Researcher: The target is a bacterial DUF892 family protein.

Target sequence: MPRGKLTEEQVRAFAEEHLNYEYQMLLATAVELSNPGLVQHIKNSLLESFTIHLRALIDFIWEAQKLREDDAVASDFFSSPDKWFQVQPNFPAALEPARSRTGKEVAHLTYTRLDVTADAKRWHIVDMANALTAALVVFAKNADPACLGDALAALKKA

Starting binder sequence: MTKEEREEIGFEAVADIVHGGNFIVAILKHYSGDEEAKKIKALVEEAKEAAARYMATGSDDDFDALVRLHAELTERFRRFLKERGLEAVDR

Here is the predicted structure of the unmutated complex.
């Protein structure tokens, strides 16, 4: 359903289930990736899951370059988009690799994978999760409560 | 530093200690026998107490304690990850 046709209640239901899920999975996968006992295929699976949730949340906060009409964005949670843009954090440097890498390296089989150096293959999971959490704290504290409902409740505190 | 800059730094430190601290504790569950992990978990609690005091009082002394503990926690945890090869992950 296109963004412009959603009711406040539909936006709230989306946030309480799907936005909440994306953030919870981002943190859960990051925590499990810190386990020193992971075998490689489990580590690869967790990293791939982490990058999916990371990219979904980046696109939610800072909008994808090719925004589709049924994409959910942070500005949908405000009485006008300008209210979000007034408080939206600048895109953090720690997340720059995630914006360029996830589509080509994770979701698509492309020959550009041959160009990825050993250093460029590294994912700074904790730094990325912290950077995204900081942005989501700003979002959760400023979003219209009627639109956000109980989503991200822990981030509204403190 | 302006009053506004001080308040912004304080609120950012409080938020990072609360949310980042919970994340740190969850990670450290993988390191239950590690002595530095135990010290970092204790530091998380100390930082959370400093955050609560600053939010209650707003005093310069509580602000200074908050900023010091936040910086110490951040530095120790980053070093913890680096020493154990967890600063970055690859596939």
């Amino acid at each position: 359903m296109p963004r412009g046709k959603l009711t406040e209640e539909q936006v709230r239901a989306f946030a309480e289930e799907h936005l909440n899920y994306e953030y919870q999975m981002l943190l859960a996968t990051a925590v499990e990736l810190s386990n020193p006992g992971l075998v490689q295929h489990i580590k690869n699976s967790l990293l791939e899951s982490f990058t999916i949730h990371l990219r979904a949340l980046i696109d939610f906060i800072w909008e994808a370059q090719k925004l589709r009409e049924d994409d959910a964005v942070a500005s949908d949670f405000f009485s006008s988009p300008d209210k979000w843009f007034q408080v939206q954090p600048n895109f953090p440097a720690a997340l720059e690799p995630a914006r360029s890498r996830t589509g080509k390296e994770v979701a698509h089989l492309t020959y550009t994978r041959l160009d990825v150096t050993a250093d460029a293959k590294r994912w700074h999971i904790v730094d990325m999760a912290n950077a995204l959490t900081a942005a989501l704290v700003v979002f959760a504290k400023n979003a219209d409560p009627a639109c956000l409902g109980d989503a991200l409740a822990a981030l509204k505190k403190a | 530093m302006t009053k506004e800059e001080r308040e912004e730094i304080g609120f950012e430190a409080v938020a990072d200690i609360v949310h980042g601290g919970n994340f740190i504790v969850a990670i450290l569950k993988h390191y239950s026998g590690d002595e530095e992990a135990k010290k970092i978990k204790a530091l998380v609690e100390e930082a959370k107490e400093a955050a609560a005091r600053y939010m209650a009082t707003g005093s310069d002394d509580d602000f200074d304690a908050l900023v010091r503990l936040h910086a110490e926690l951040t530095e120790r945890f980053r070093r913890f990850l680096k020493e154990r090869g967890l600063e970055a992950v690859d596939r």

All structures here are modelled, so every effect on binding is a prediction rather than a measurement.

What does F77Y+R91E do to the binder? F77 grazes target V126, while R91 lies against target N44, salt-bridges E48 and hydrogen-bonds to the E105 backbone.

Modeller: The pair is predicted to be harmless, and the starting design remains the reference. Y77 still grazes V126. E91 finds other target partners, a salt bridge with R101 and hydrogen bonds with K121 and W123, which may offset those lost.

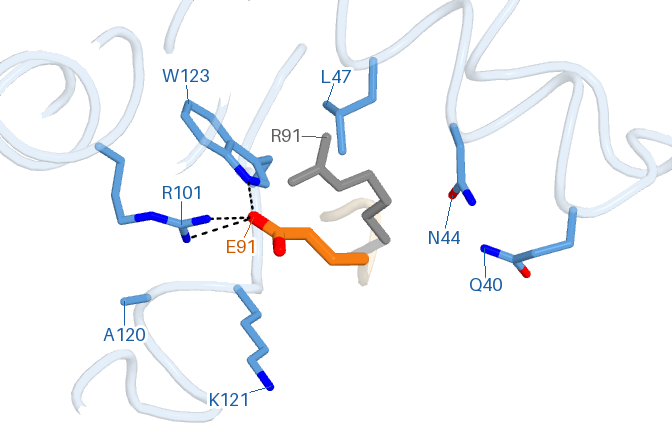
R91E near target R101, K121 and W123, with the old side chain gray, the new one orange and target residues blue. The close-ups each come from a single predicted structure, whose polar contacts are dashed; the text counts only contacts that most of the models share.

Researcher: And Y31Q+A88L? Y31 rests on target P36 and hydrogen-bonds to the S34 backbone; A88 sits against target R122 and H124.

Modeller: A large predicted loss, with no reliable binding pose. Removing the ring or crowding alanine's site could be responsible.

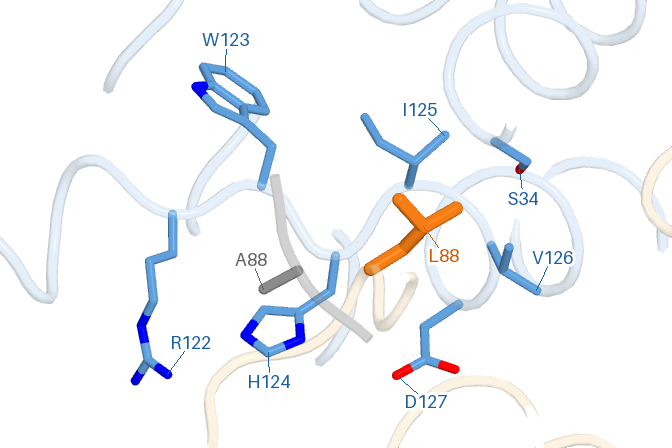
A88L overlaid on the reference pose, near target R122 and H124.

Researcher: What about E87N+R91I? The E87 backbone hydrogen-bonds to target H124, and R91 pairs with target E48.

Modeller: Predicted affinity is lower. N87 keeps its bond, but I91 touches only target L47, perhaps too little to replace arginine's polar contacts.

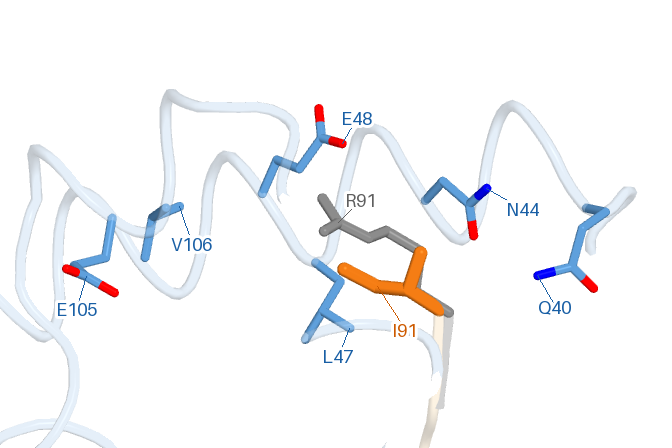
R91I near target N44, L47 and E48.

Researcher: V18H+R91L also replaces that arginine, along with a valine touching target A158.

Modeller: The score is about level, so the reference stays. H18 still meets A158, and L91 lies against target N44 and L47. The E48 salt bridge appears dispensable.

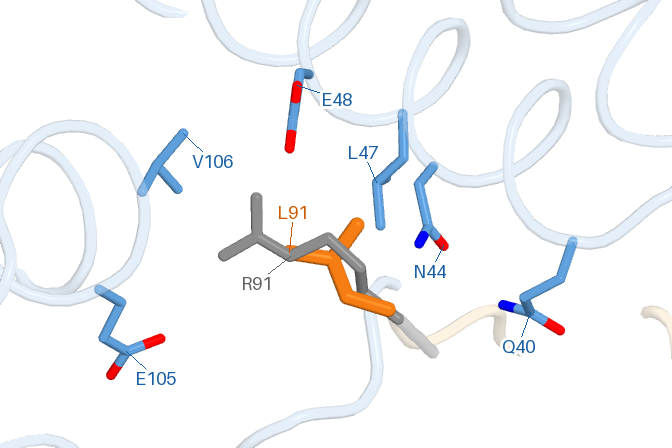
R91L beside target N44, L47 and E48.

Researcher: How does A26V+Y31L fare? A26 touches target V31, and Y31 covers target P36.

Modeller: It underperforms badly in silico and yields no dependable pose. Again a ring is lost and an alanine enlarged, so either could matter.

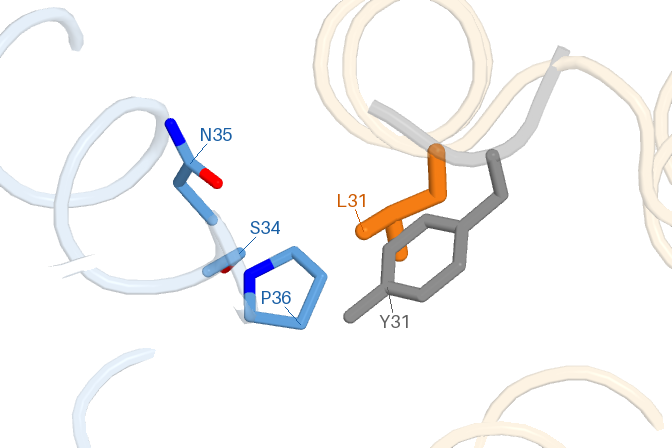
Y31L overlaid on the reference pose, near target S34, N35 and P36.

Researcher: Consider H19W+F23I+H30Q. On the target, H19 touches V137 and L155, F23 spans L27, A30, V31, V126, A129 and N130, and H30 hydrogen-bonds to the V31 backbone.

Modeller: This is predicted to be very harmful, and its placement is uncertain. Reshaping three contact points on the first helix may spoil the fit.

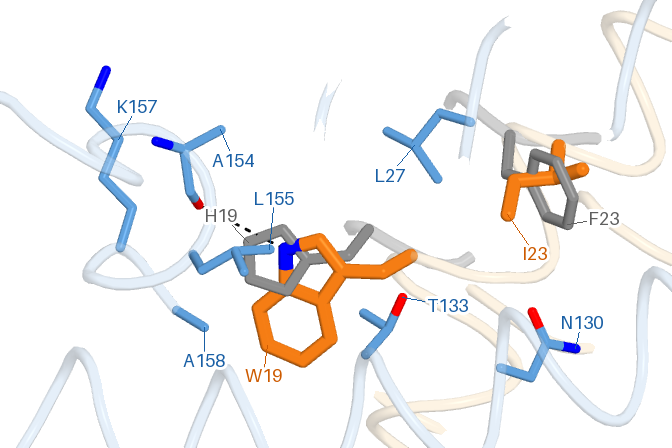
F23I and H19W near target L27, N130, T133 and L155.

Researcher: And V18F+L86H+A88E? These positions touch target A158, S34 and the R122/H124 pair, respectively.

Modeller: It is far inferior by the score, although H86 hydrogen-bonds to target S34 and E88 salt-bridges R122. F18 has no lasting contact, and binder E87 loses its backbone bond to H124. The new polar groups may not repay the cost of shedding water and disturbing the tail.

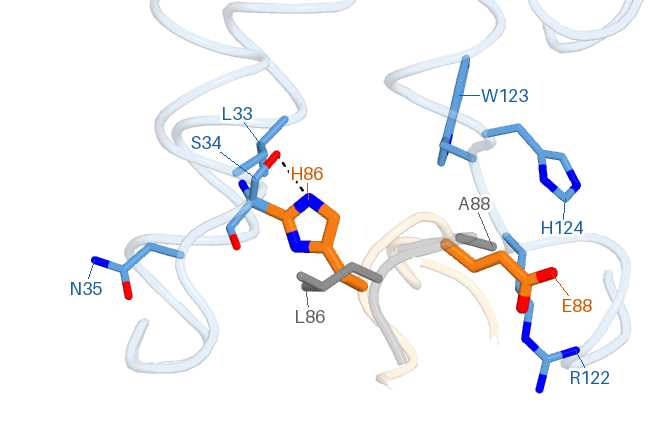
A88E and L86H near target S34, R122 and H124.

Researcher: What of E87K+V89A? E87 bonds to target H124; V89 touches target K43 and I125 and pairs backbones with W123.

Modeller: Predicted affinity is much lower, with no trustworthy pose. Shrinking valine may loosen the tail's anchor, though the charge reversal could also contribute.

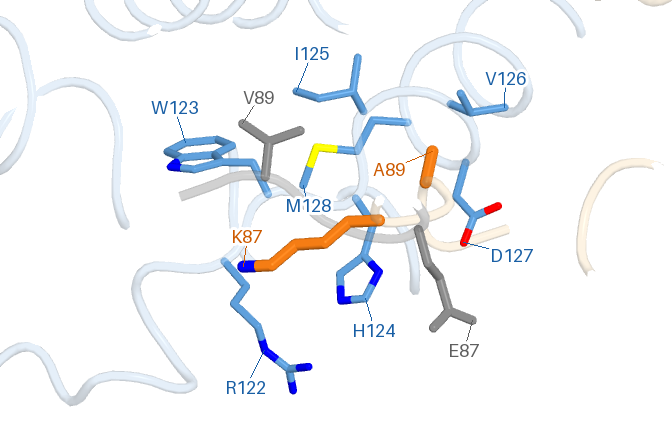
V89A and E87K overlaid on the reference pose, near target W123, H124 and I125.

Researcher: Take H19V+F23E+A88Y. H19 meets target V137 and L155, F23 covers the patch around target V31 and V126, and A88 adjoins target H124.

Modeller: The predicted loss is severe, and no convincing pose emerges. Burying glutamate on a largely nonpolar patch is a plausible cause, but not an isolated one.

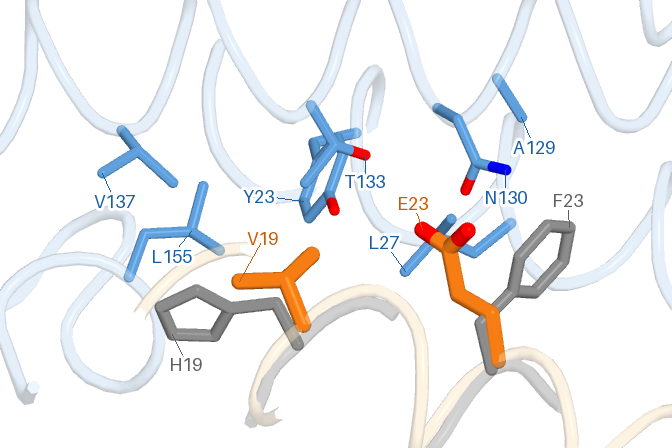
F23E and H19V overlaid on the reference pose, near target L27, A129, V137 and L155.

Researcher: R78K+R91Y replaces arginines that salt-bridge target D127 and E48. What happens?

Modeller: Predicted affinity is essentially unchanged, as is the reference. K78 makes no persistent contact, while Y91 lies along target N44 and L47 and hydrogen-bonds to E48 and the K121 backbone. These may compensate for the missing bridges.

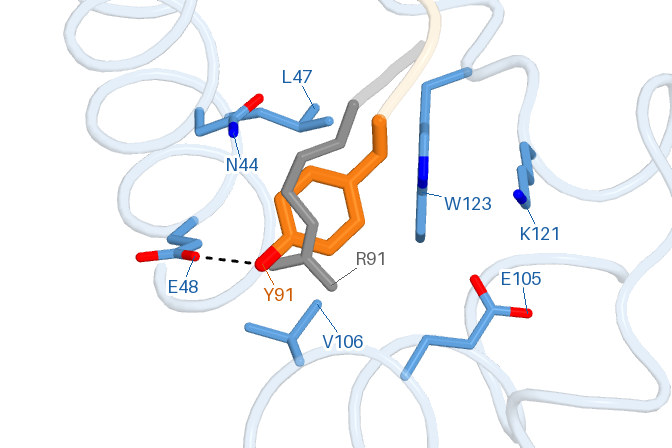
R91Y among target N44, L47, E48 and K121.

Researcher: And F23I+I27W? F23 covers its broad patch, and binder I27 touches target V31 and S34.

Modeller: It underperforms in silico. I23 reaches only target L27, N130 and T133, while W27 spreads over target A30, S34, I125 and V126. Binder A26 and L81 lose contact and H30 loses its hydrogen bond, suggesting that the helix shifts.

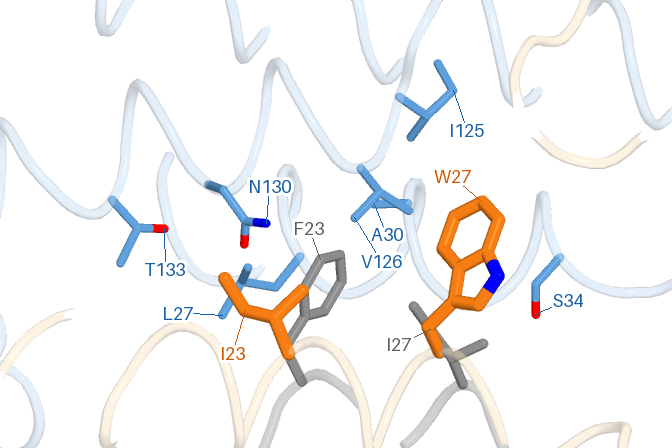
F23I and I27W near target L27, S34, V126 and N130.

Researcher: What about L86V+R91W? L86 rests on target S34, and R91 on target N44 and E48.

Modeller: A predicted gain, and this variant becomes the reference. V86 touches target S34 and P36, while W91 packs against target N44, L47, E48, V106 and W123. The broad indole probably buries more nonpolar surface than earlier residues here, though V86 may share the credit.

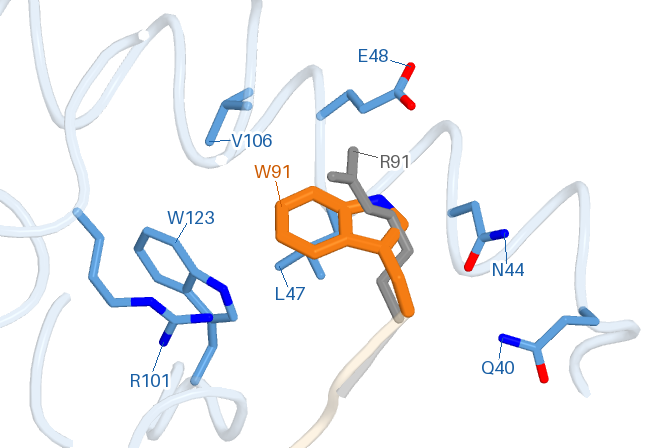
R91W among target N44, L47, E48, V106 and W123.

Researcher: On that reference, what does Y31I+D90S do? Y31 contacts target S34 and P36, and D90 touches target K121.

Modeller: It is predicted to be strongly harmful, leaving no credible pose. Losing the ring is again suspect, as is removing an acid near target K121 and R122.

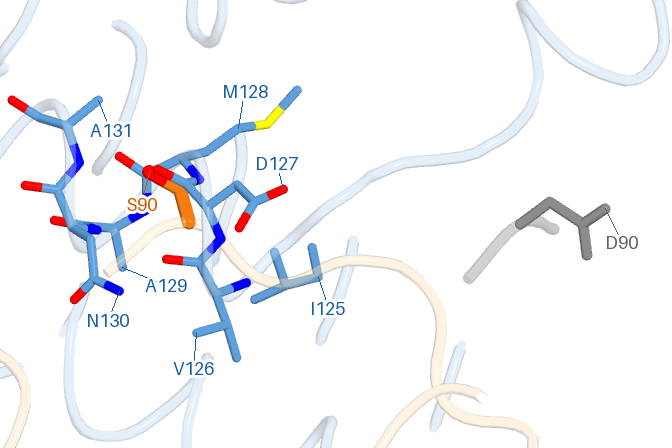
D90S overlaid on the reference pose, with target I125, V126 and D127.

Researcher: And E12A+F23L+Y31F? E12 has no regular target contact, F23 covers the patch around target V126, and Y31 hydrogen-bonds to target S34 while resting on P36.

Modeller: This outperforms the reference in silico and replaces it. F31 keeps the P36 contact without the hydrogen bond, so the hydroxyl seems unnecessary. L23 only brushes its patch and A12 stays clear of the target; the contacts do not explain the gain.

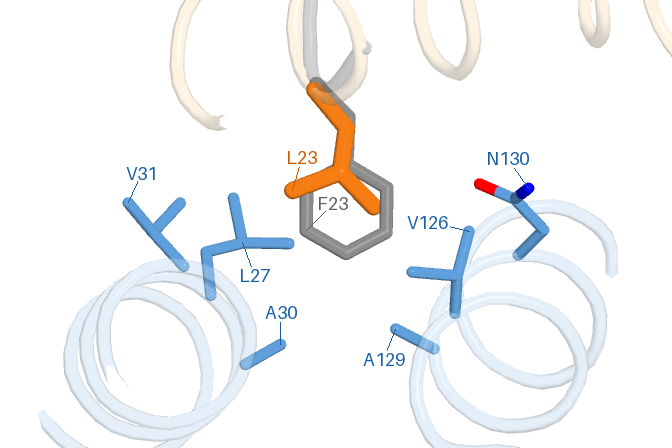
F23L near target L27, V31, V126, A129 and N130.

Researcher: From there, how does F31L+L81I do? F31 sits on target P36, and L81 on target V126.

Modeller: Predicted affinity is far lower. Both contacts survive, but binder V89 loses target I125. Leucine may be a poor substitute for a flat ring against proline, or branched I81 may unsettle its helix.

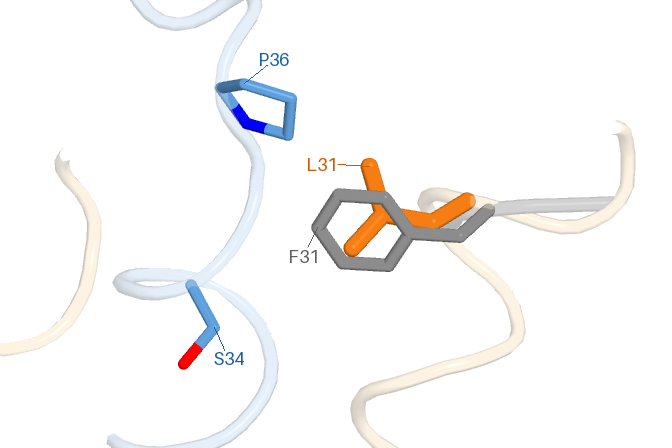
F31L beside target S34 and P36.

Researcher: F31R+A88Q changes that same ring and the alanine against target R122 and H124. What follows?

Modeller: A heavy predicted loss. R31 still touches P36, but Q88 moves to target W123. Binder V89 loses its W123 backbone bond and I125 contact, and V86 leaves P36, so the tail seems displaced.

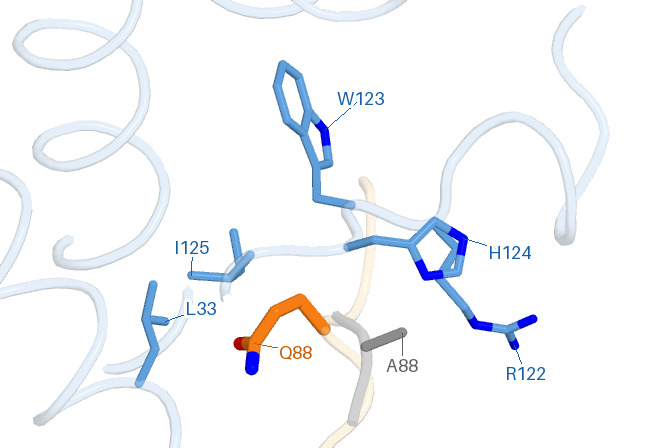
A88Q near target R122, W123 and H124.

Researcher: And F31N+F77L, where the rings lie on target P36 and V126?

Modeller: By the score it is greatly inferior. N31 holds no stable contact, L77 only skims V126, and binder A26 leaves target V31. The smaller side chains probably leave both sites poorly covered.

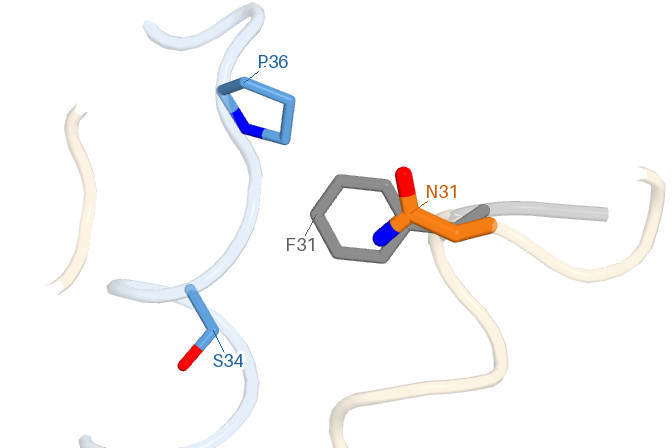
F31N near target S34 and P36.

Researcher: What about H19F+D90E? H19 now touches target T133 and L155, and D90 salt-bridges target R122.

Modeller: The swaps are predicted to be harmless but bring no gain, so the reference stands. F19 adds target V137, A154 and A158, while E90 forms no salt bridge and only grazes R122. The effects may cancel.

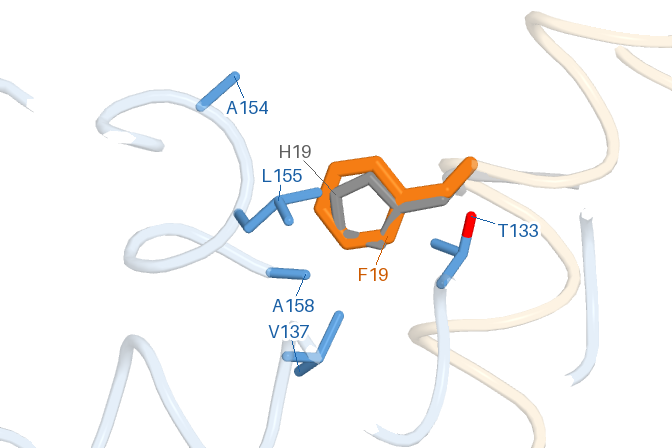
H19F among target T133, V137, A154, L155 and A158.

Researcher: Which design is best overall?

Modeller: The one carrying E12A+F23L+Y31F+L86V+R91W. Its modelled interface is confident, and its predicted affinity is far higher than the starting design's.

Final sequence: MTKEEREEIGFAAVADIVHGGNLIVAILKHFSGDEEAKKIKALVEEAKEAAARYMATGSDDDFDALVRLHAELTERFRRFLKERGVEAVDW

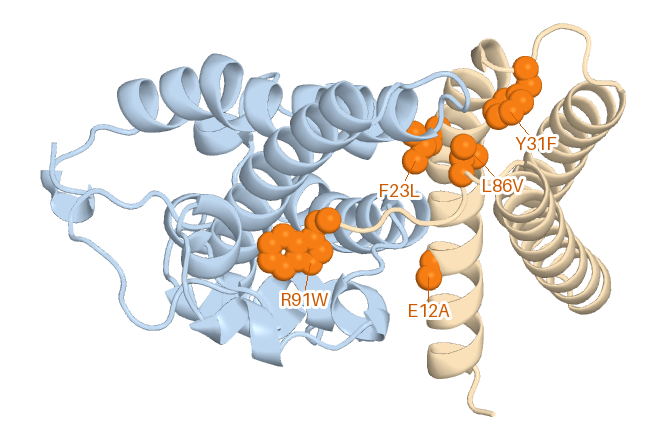
The final complex, with the target pale blue, the binder pale orange and side chains that differ from the start as orange spheres.

Researcher: What does this target want from a binder?

Modeller: No swap appears alone, so each preference is an inference. The predictions favor an aromatic ring at binder position 31, against target P36. Phenylalanine and tyrosine both serve, whereas every variant lacking the ring suffers a large predicted loss.

On the binder's helices, they favor A26, I27 and H30 around target V31, and nonpolar F77 and L81 on target V126. Position 23 suits leucine or phenylalanine, and position 19 accepts histidine or phenylalanine near target L155.

In the tail, they favor V86 near target S34 and P36, a small A88, and V89 touching target I125 and pairing backbones with W123. An acid at position 90 sits near target R122. Position 91 is tolerant, but the best design has tryptophan there, against target L47, V106 and W123.

The predictions argue against enlarging A88, shrinking V89, putting isoleucine or a charge at position 23, or adding salt bridges at the expense of the tail's backbone bonds.